A glutamate sits among the leucines of a largely hydrophobic site on the target, Late endosomal/lysosomal adaptor and MAPK and MTOR activator 5 from Hydroidolina. The binder is a 118-residue nanobody whose CDR loops meet this site where helix lies against strands.

Target sequence: MESKFQAQLEKLMKQDSVTGVVCGDSSGLPLAACGIATHRHAGLVSAIANQASKIFPSLNEVPIICIEGEKTNLLIRSEDKMVLGIFKTKV

Starting nanobody: EVQLVESGGGLVQPGGSLTLSCAASGFSVSIYSMAWYRQAPGKKRELVAGVGFFGRTEYMDSVKGRFTISRDNAKNSVYLQMNSLRAEDTAVYYCAAQGFLTRKYDYWGQGTLVTVSS

Backbone model:
């Protein structure tokens, strides 16, 4: 189970500027983490995605979330009933 | 450069089967959401089938149980197996790819025609 998600996340780690990737289910249960991301991040990104979906309840969809830090961007999206967090260095 | 090339379209009798292929170059189908859309003359383009980043599939209601989308990472290709074809399945079928960081399908093939007629 974990190896399936881990392998898919490792493909994302090969993308340019990606330094970490984490995924969890909609409750925040960690499923896989790579790079600078840890299992602790799964609950955090899930909570952010859940709250973001409440901002526009009439849209009936979960938004793509971008959190811009000074040196790192965090991208959060839901995919296949899971929540995915991607850490990227700023170019 | 990113390219999607469909093949496998043709003329088939009602009740027949056909397999569409979509060969991708310039990116890996394994990290993209992939879909088949179709457009009949005078109609809006509609989603037929999709497969997401983690492999979850979806289908429009009228094709459930008859069509199957699959992804072959080794051949960098996506397929649409179409069984029990009906006249209303006649359309140009398009392969499309949605990059992980967008909600839109940004890449499209030129299409392959499927005609279901006796």
């Amino acid at each position: 189970m974990e190896s399936k998600f881990q392998a898919q996340l490792e493909k994302l780690m090969k993308q340019d500027s990606v330094t970490g990737v984490v995924c969890g289910d909609s409750s925040g249960l960690p499923l896989a983490a790579c790079g600078i991301a840890t299992h602790r991040h799964a609950g955090l990104v899930s909570a952010i995605a859940n709250q973001a979906s409440k901002i526009f309840p009439s849209l009936n969809e979960v938004p793509i979330i971008c959190i811009e830090g000074e040196k790192t961007n965090l991208l959060i999206r839901s995919e296949d009933k899971m929540v995915l967090g991607i850490f990227k260095t700023k170019v | 450069e990113v390219q999607l090339v469909e093949s496998g379209g043709g003329l088939v009798q009602p009740g027949g089967s056909l397999t569409l292929s979509c060969a991708a170059s310039g990116f890996s189908v394994s990290i993209y959401s992939m879909a088949w859309y179709r457009q009949a003359p005078g109609k809006k383009r509609e989603l037929v089938a999709g497969v997401g980043f983690f492999g979850r599939t979806e289908y429009m209601d009228s094709v459930k149980g008859r069509f199957t989308i699959s992804r072959d990472n080794a051949k960098n290709s996506v397929y649409l197996q179409m069984n029990s074809l009906r006249a209303e399945d006649t359309a140009v079928y398009y392969c499309a790819a949605q990059g992980f960081l967008t909600r839109k399908y940004d890449y499209w093939g030129q299409g392959t025609l499927v005609t279901v007629s006796s």

All structures and outcomes here are computed, and none has been confirmed by experiment. Numbering runs sequentially along each chain and follows no antibody scheme. Each candidate is made from the current lead, initially the starting nanobody, and compared with it.

## Candidate 1: F53Y

Does F53Y in CDR2 leave predicted affinity intact?

Prediction: No, it drops. Binder F53 rests against target Q8, L12, E79 and L84, with backbone hydrogen bonds to Q8 and E79. The tyrosine variant has no reliable pose, but its added hydroxyl may be hard to accommodate near the leucines.

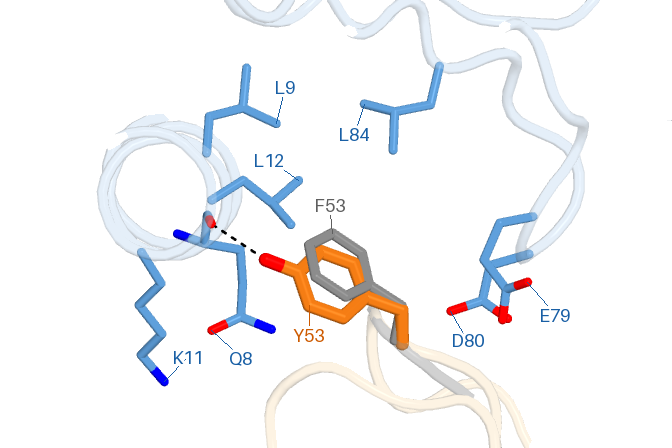
F53Y, with the old side chain in gray, the new one in orange, and target residues including Q8, L12, E79 and L84 in blue. Throughout, dashed lines are the polar contacts of just the one model drawn; the text follows the consensus of the predictions, so the two can differ.

## Candidate 2: F54Q

How should F54Q in CDR2 rank against the current lead?

Prediction: Below it. Binder F54 nestles among target F5, Q8, L9, C23, E79, D80 and M82. The variant cannot be placed with confidence; polar glutamine is probably a poor match for these partly oily surroundings.

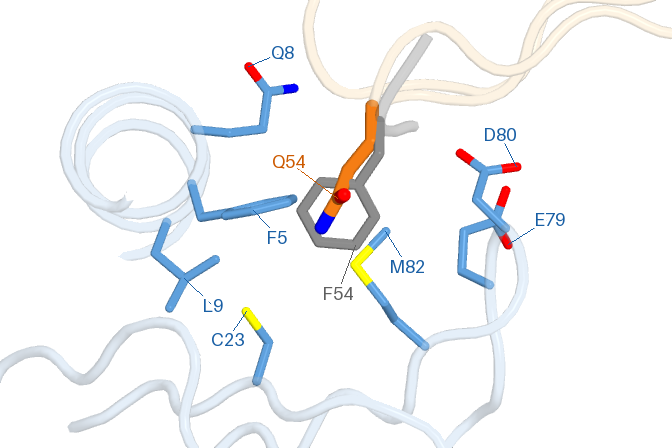
F54Q overlaid on the lead's pose, near target F5, L9, C23 and M82.

## Candidate 3: R103W

Would R103W in CDR3 be expected to weaken binding?

Prediction: No, the variant binds about as well. Tryptophan keeps contact with target I64 but gives up the salt bridge to E61 and the hydrogen bond to the V62 backbone. Hydrogen bonds also shift elsewhere. The arginine's polar contacts appear dispensable, though the substitution is not kept.

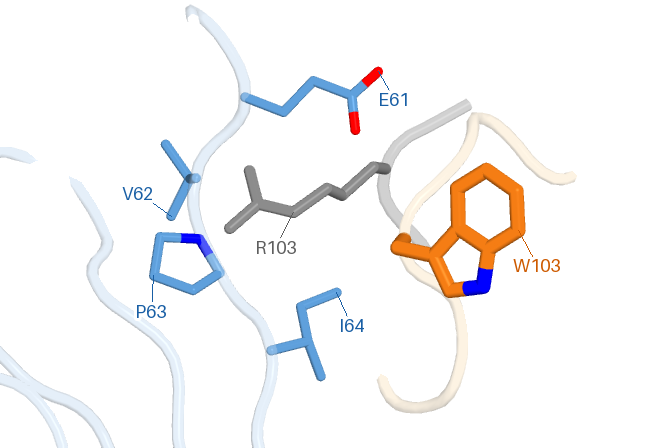
R103W beside target E61, V62, P63 and I64.

## Candidate 4: F53H and R103W

What happens to predicted affinity when F53H joins R103W?

Prediction: It falls, and no dependable pose emerges. Since R103W alone is neutral, histidine is the likelier cause, perhaps because its smaller, polar ring covers target L12 and L84 poorly.

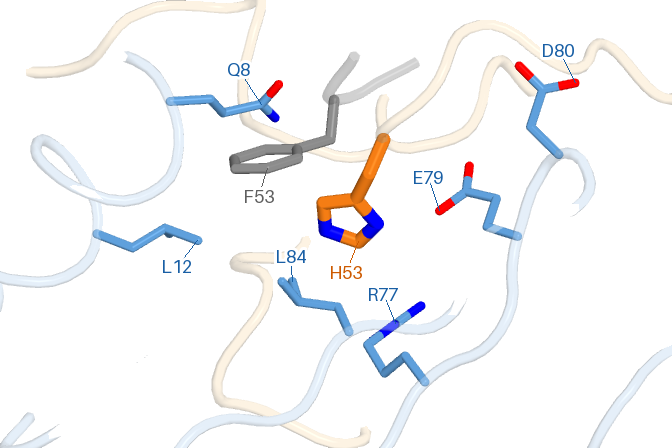
F53H near target Q8, L12, E79 and L84.

## Candidate 5: T102S

Does T102S in CDR3 preserve modelled affinity?

Prediction: Yes. Threonine's backbone hydrogen bond to target R77 disappears, serine only grazes I64 and R77, and some CDR2 contacts lapse. These losses seem to cost little, and the lead is unchanged.

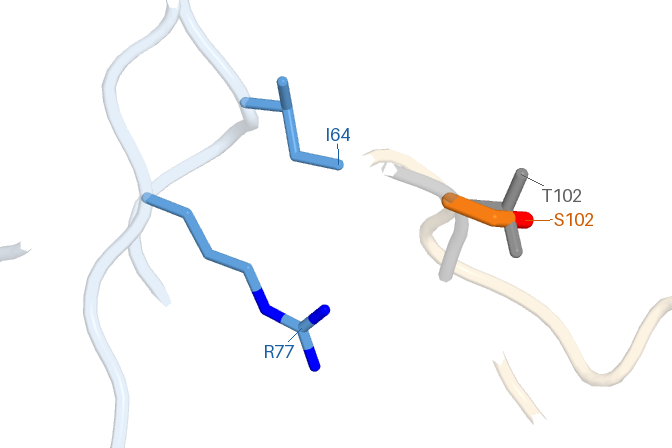
T102S beside target I64 and R77.

## Candidate 6: I31Y

Where does I31Y in CDR1 rank against the current lead?

Prediction: Lower. Isoleucine lies against target K11 and Q15, around the end of the helix. Tyrosine may be too bulky there, although its placement is too uncertain to show this.

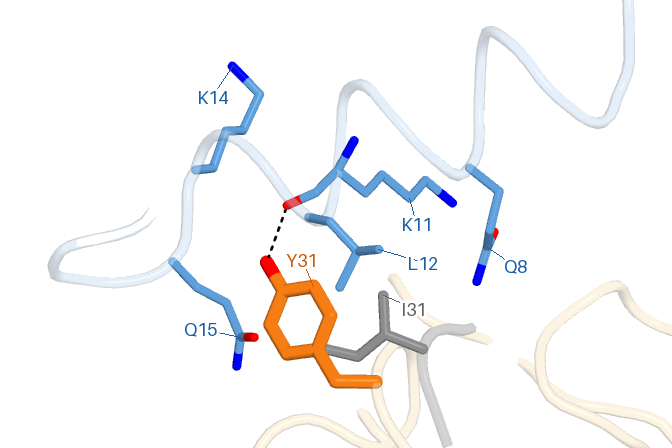
I31Y near target K11, L12 and Q15.

## Candidate 7: R56D

Is the CDR2 variant R56D expected to bind less well?

Prediction: Yes, less well. Binder R56 leans on target D80 and K81, despite sharing the lysine's charge. Aspartate might relieve that repulsion only to repel D80 and lose the long side chain's packing, but there is no trustworthy pose to check.

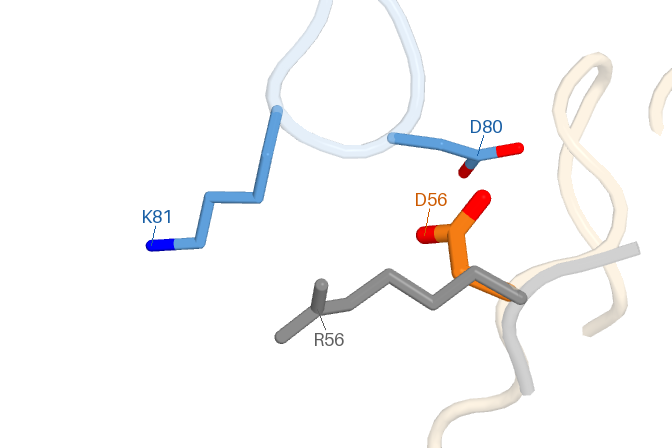
R56D overlaid on the lead's pose, beside target D80 and K81.

## Candidate 8: F100Y

How does predicted affinity respond to F100Y in CDR3?

Prediction: It holds steady. Phenylalanine touches target L12, R77, L84 and I86. Tyrosine keeps the packing with R77 and L84 and adds a hydrogen bond to E79, which may offset the losses. The lead retains F100.

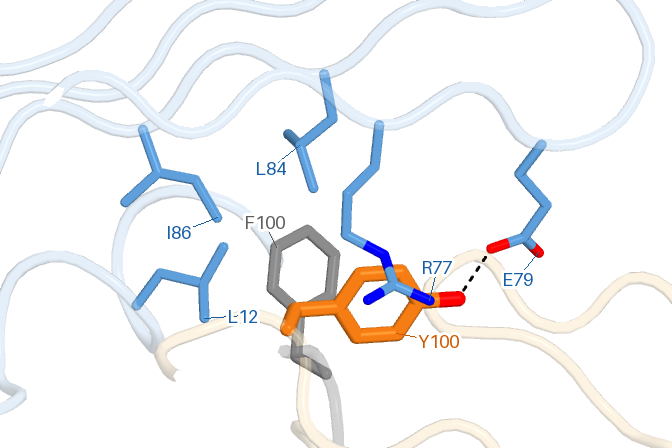
F100Y among target L12, R77, E79, L84 and I86.

## Candidate 9: R103N

Does computed affinity stay intact with R103N?

Prediction: Yes. Like tryptophan, asparagine contacts target I64 without the bonds to E61 and V62, again suggesting that this salt bridge adds little. The lead stays the same.

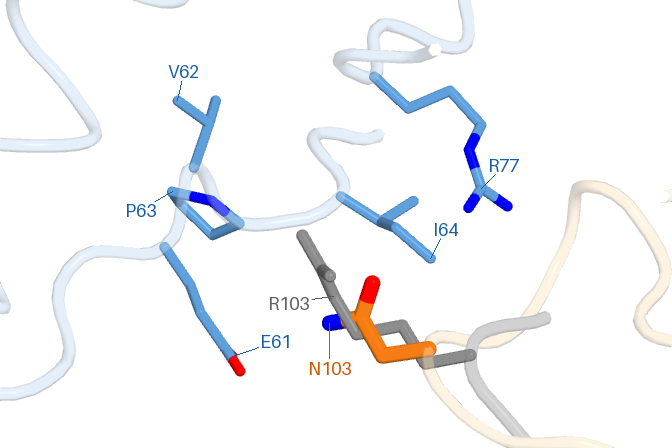
R103N near target E61, V62 and I64.

## Candidate 10: F54R

How should F54R be ranked against the current lead?

Prediction: Beneath it, with no well-defined pose. Arginine offers size, but putting a charge where the ring meets target F5, L9, C23 and M82 is probably costly.

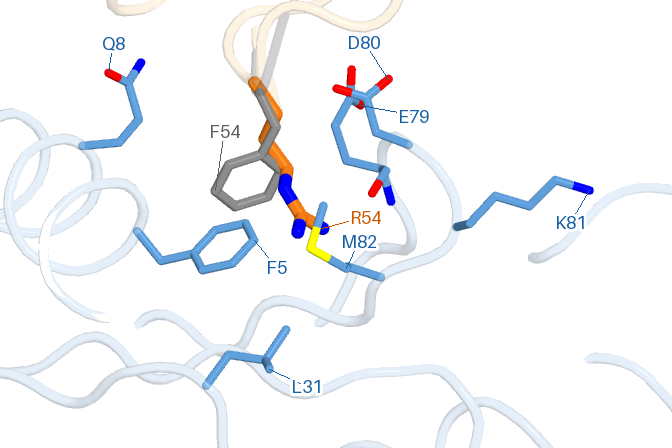
F54R overlaid on the lead's pose, near target F5, E79, D80 and M82.

## Candidate 11: I31S and G55Y

Would I31S with G55Y be expected to weaken binding?

Prediction: Yes. Serine offers less surface to target K11 and Q15, while tyrosine adds bulk where the CDR2 glycine just brushes target D80. The pose is unresolved and neither substitution is tried alone, so either could be responsible.

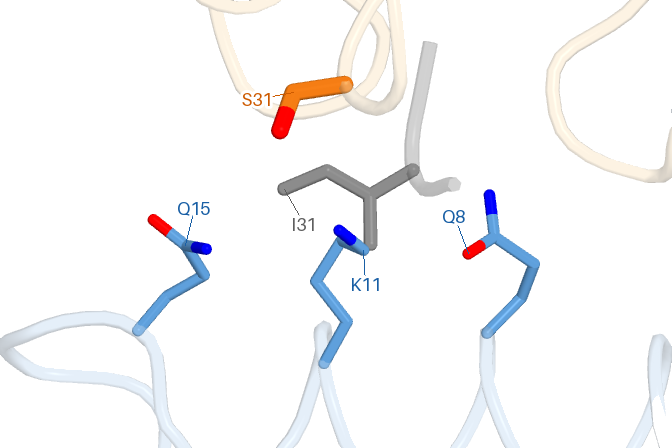
I31S near target Q8, K11 and Q15.

## Candidate 12: L101E

What does L101E in CDR3 do to predicted affinity?

Prediction: It rises. Leucine's contact with target L75 gives way to a salt bridge with K88, suggesting that charge pairing suits this spot better than hydrophobic contact alone. Binder Q98 and G99 also gain hydrogen bonds to target R77, while binder F53 loses its bond to target E79. This candidate becomes the current lead.

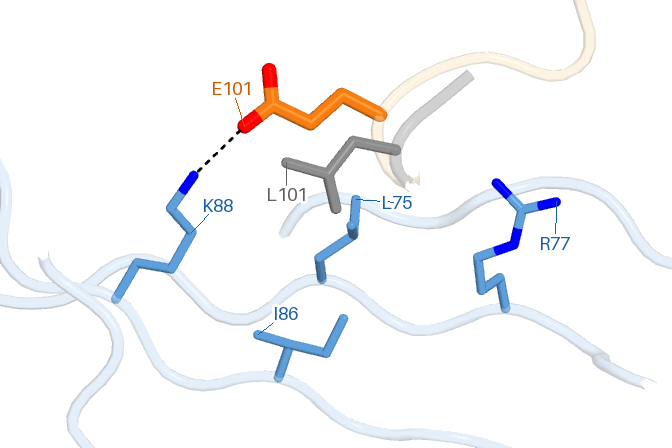
L101E beside target L75, R77, I86 and K88.

## Candidate 13: F53D

Does F53D leave modelled affinity intact?

Prediction: No, it drops sharply. In this lead the ring contacts target Q8, L9, L12, E79 and L84. The variant lacks a credible pose; aspartate presumably sacrifices the leucine contacts and brings a like charge toward E79.

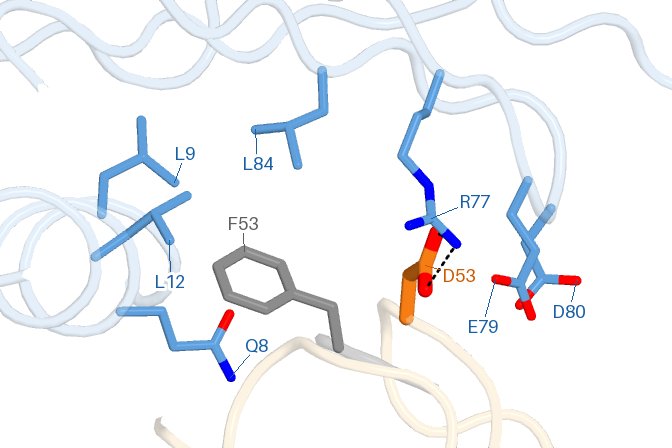
F53D among target L9, L12, E79 and L84.

## Candidate 14: F53V and F100Y

Where does F53V with F100Y rank against the current lead?

Prediction: Below it. Valine still reaches target Q8 and E79 but misses L9, L12 and L84. Tyrosine also loses L84, and binder R103 loses its salt bridge to target E61. F100Y is neutral in the starting design, which points toward F53V, though neither is isolated in this lead.

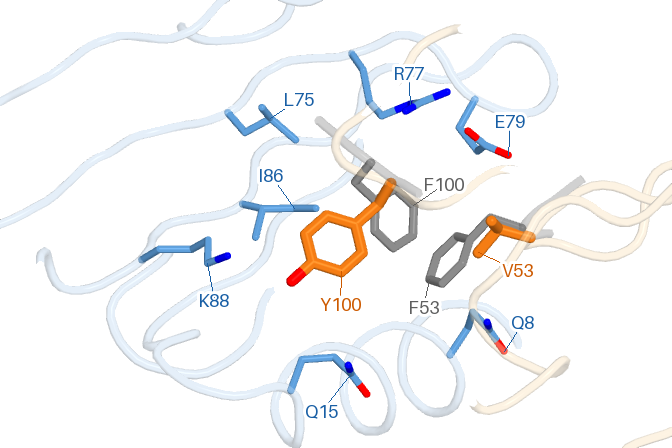
F53V and F100Y with target Q8, R77, E79 and I86.

## Candidate 15: F100V and R103M

How does predicted affinity change with F100V and R103M together?

Prediction: It increases. Valine retains target L12, L84 and I86 and the backbone hydrogen bond to R77. Methionine settles against target P63 and I64, giving up the E61 salt bridge but removing a positive charge near R77. Binder E101 also gains contact with target L75. Neither substitution can take the credit alone, and both join L101E in the current lead.

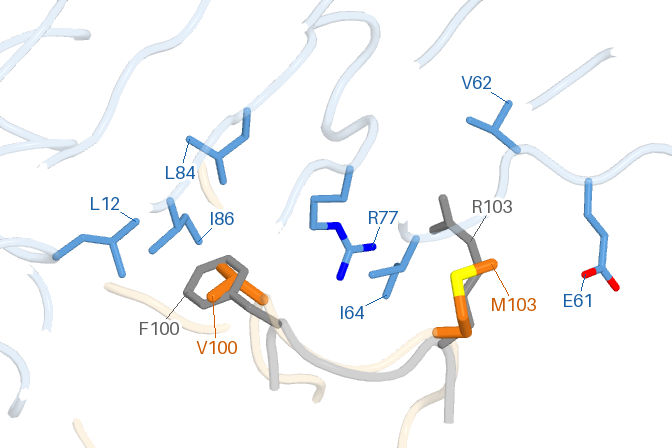
F100V and R103M with target L12, I64, R77, L84 and I86.

## Candidate 16: F54V

Would the F54V variant be expected to bind less well?

Prediction: Yes, far less well. No convincing pose is found. Valine is hydrophobic but probably too short to span target F5, L9, C23 and M82 as the ring does.

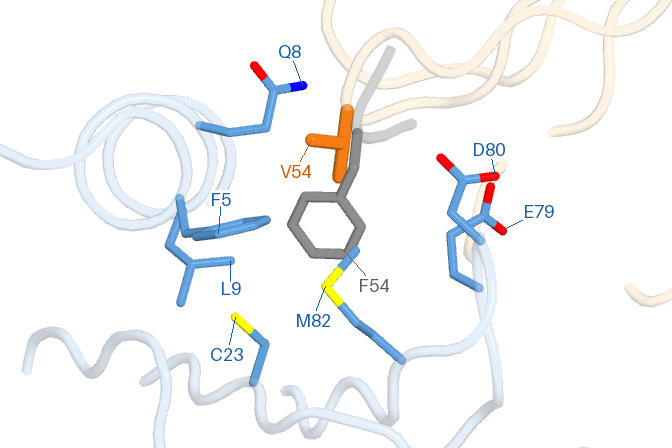
F54V overlaid on the lead's pose, among target F5, L9, C23 and M82.

## Candidate 17: Q98R

Does Q98R in CDR3 preserve computed affinity?

Prediction: Affinity actually increases, by a large margin. Glutamine makes only glancing contact with target R77, whereas arginine forms a salt bridge with E79. That pairing apparently outweighs the like charge of nearby R77. Binder V100 also gains contact with target E79, and Q98R is carried forward.

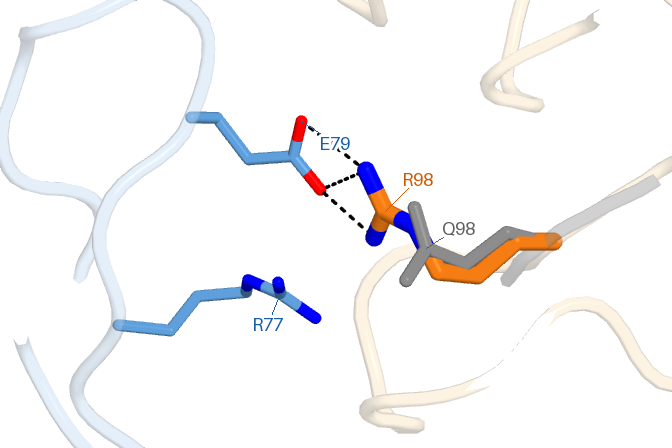
Q98R beside target R77 and E79.

## Candidate 18: T102W

How should T102W rank against the current lead?

Prediction: Far below it. Both threonine and tryptophan make a backbone hydrogen bond to target R77, so the contacts do not explain the fall. The earlier tolerance of serine suggests that size matters.

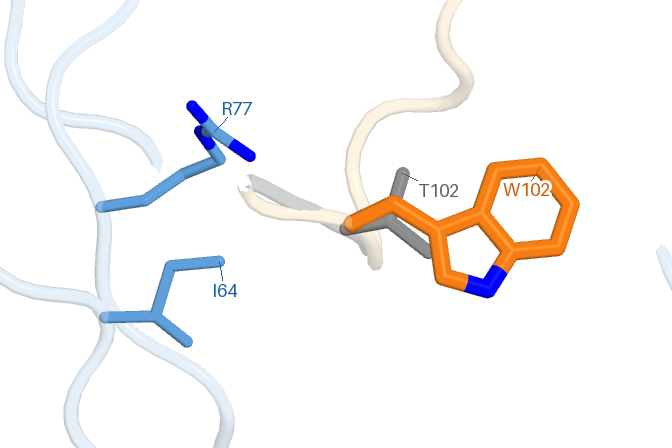
T102W beside target I64 and R77.

## What the target wants

The best design overall is candidate 17, which carries Q98R, F100V, L101E and R103M. It has a confidently modelled interface and is predicted to bind far better than the start.

Final sequence: EVQLVESGGGLVQPGGSLTLSCAASGFSVSIYSMAWYRQAPGKKRELVAGVGFFGRTEYMDSVKGRFTISRDNAKNSVYLQMNSLRAEDTAVYYCAARGVETMKYDYWGQGTLVTVSS

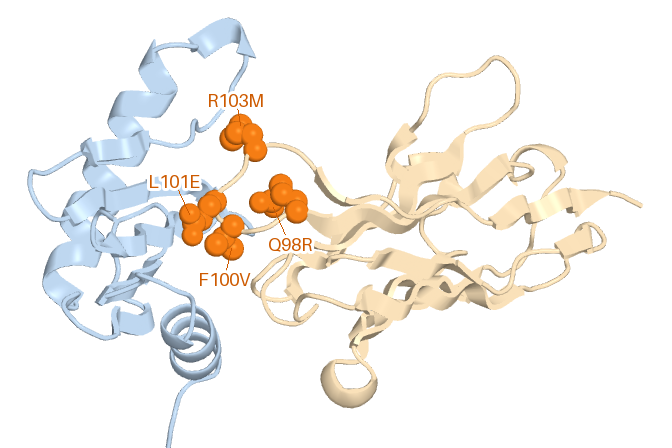
The final complex, with the target in pale blue, the binder in pale orange, and side chains that differ from the start as orange spheres.

The predictions favor phenylalanine at binder positions 53 and 54, against the hydrophobic surface between the target's helix and strands. They also favor keeping binder I31 near target K11 and Q15, and binder R56 beside target D80.

In CDR3, they favor matched charges: arginine at 98 for target E79 and glutamate at 101 for target K88. Valine at 100 and methionine at 103 do well as a pair, though 103 accepts varied side chains that reach target I64.

The changes to avoid, on these predictions, are smaller, more polar or charged replacements for either CDR2 phenylalanine, tyrosine at 31, aspartate at 56, and a bulky side chain at 102.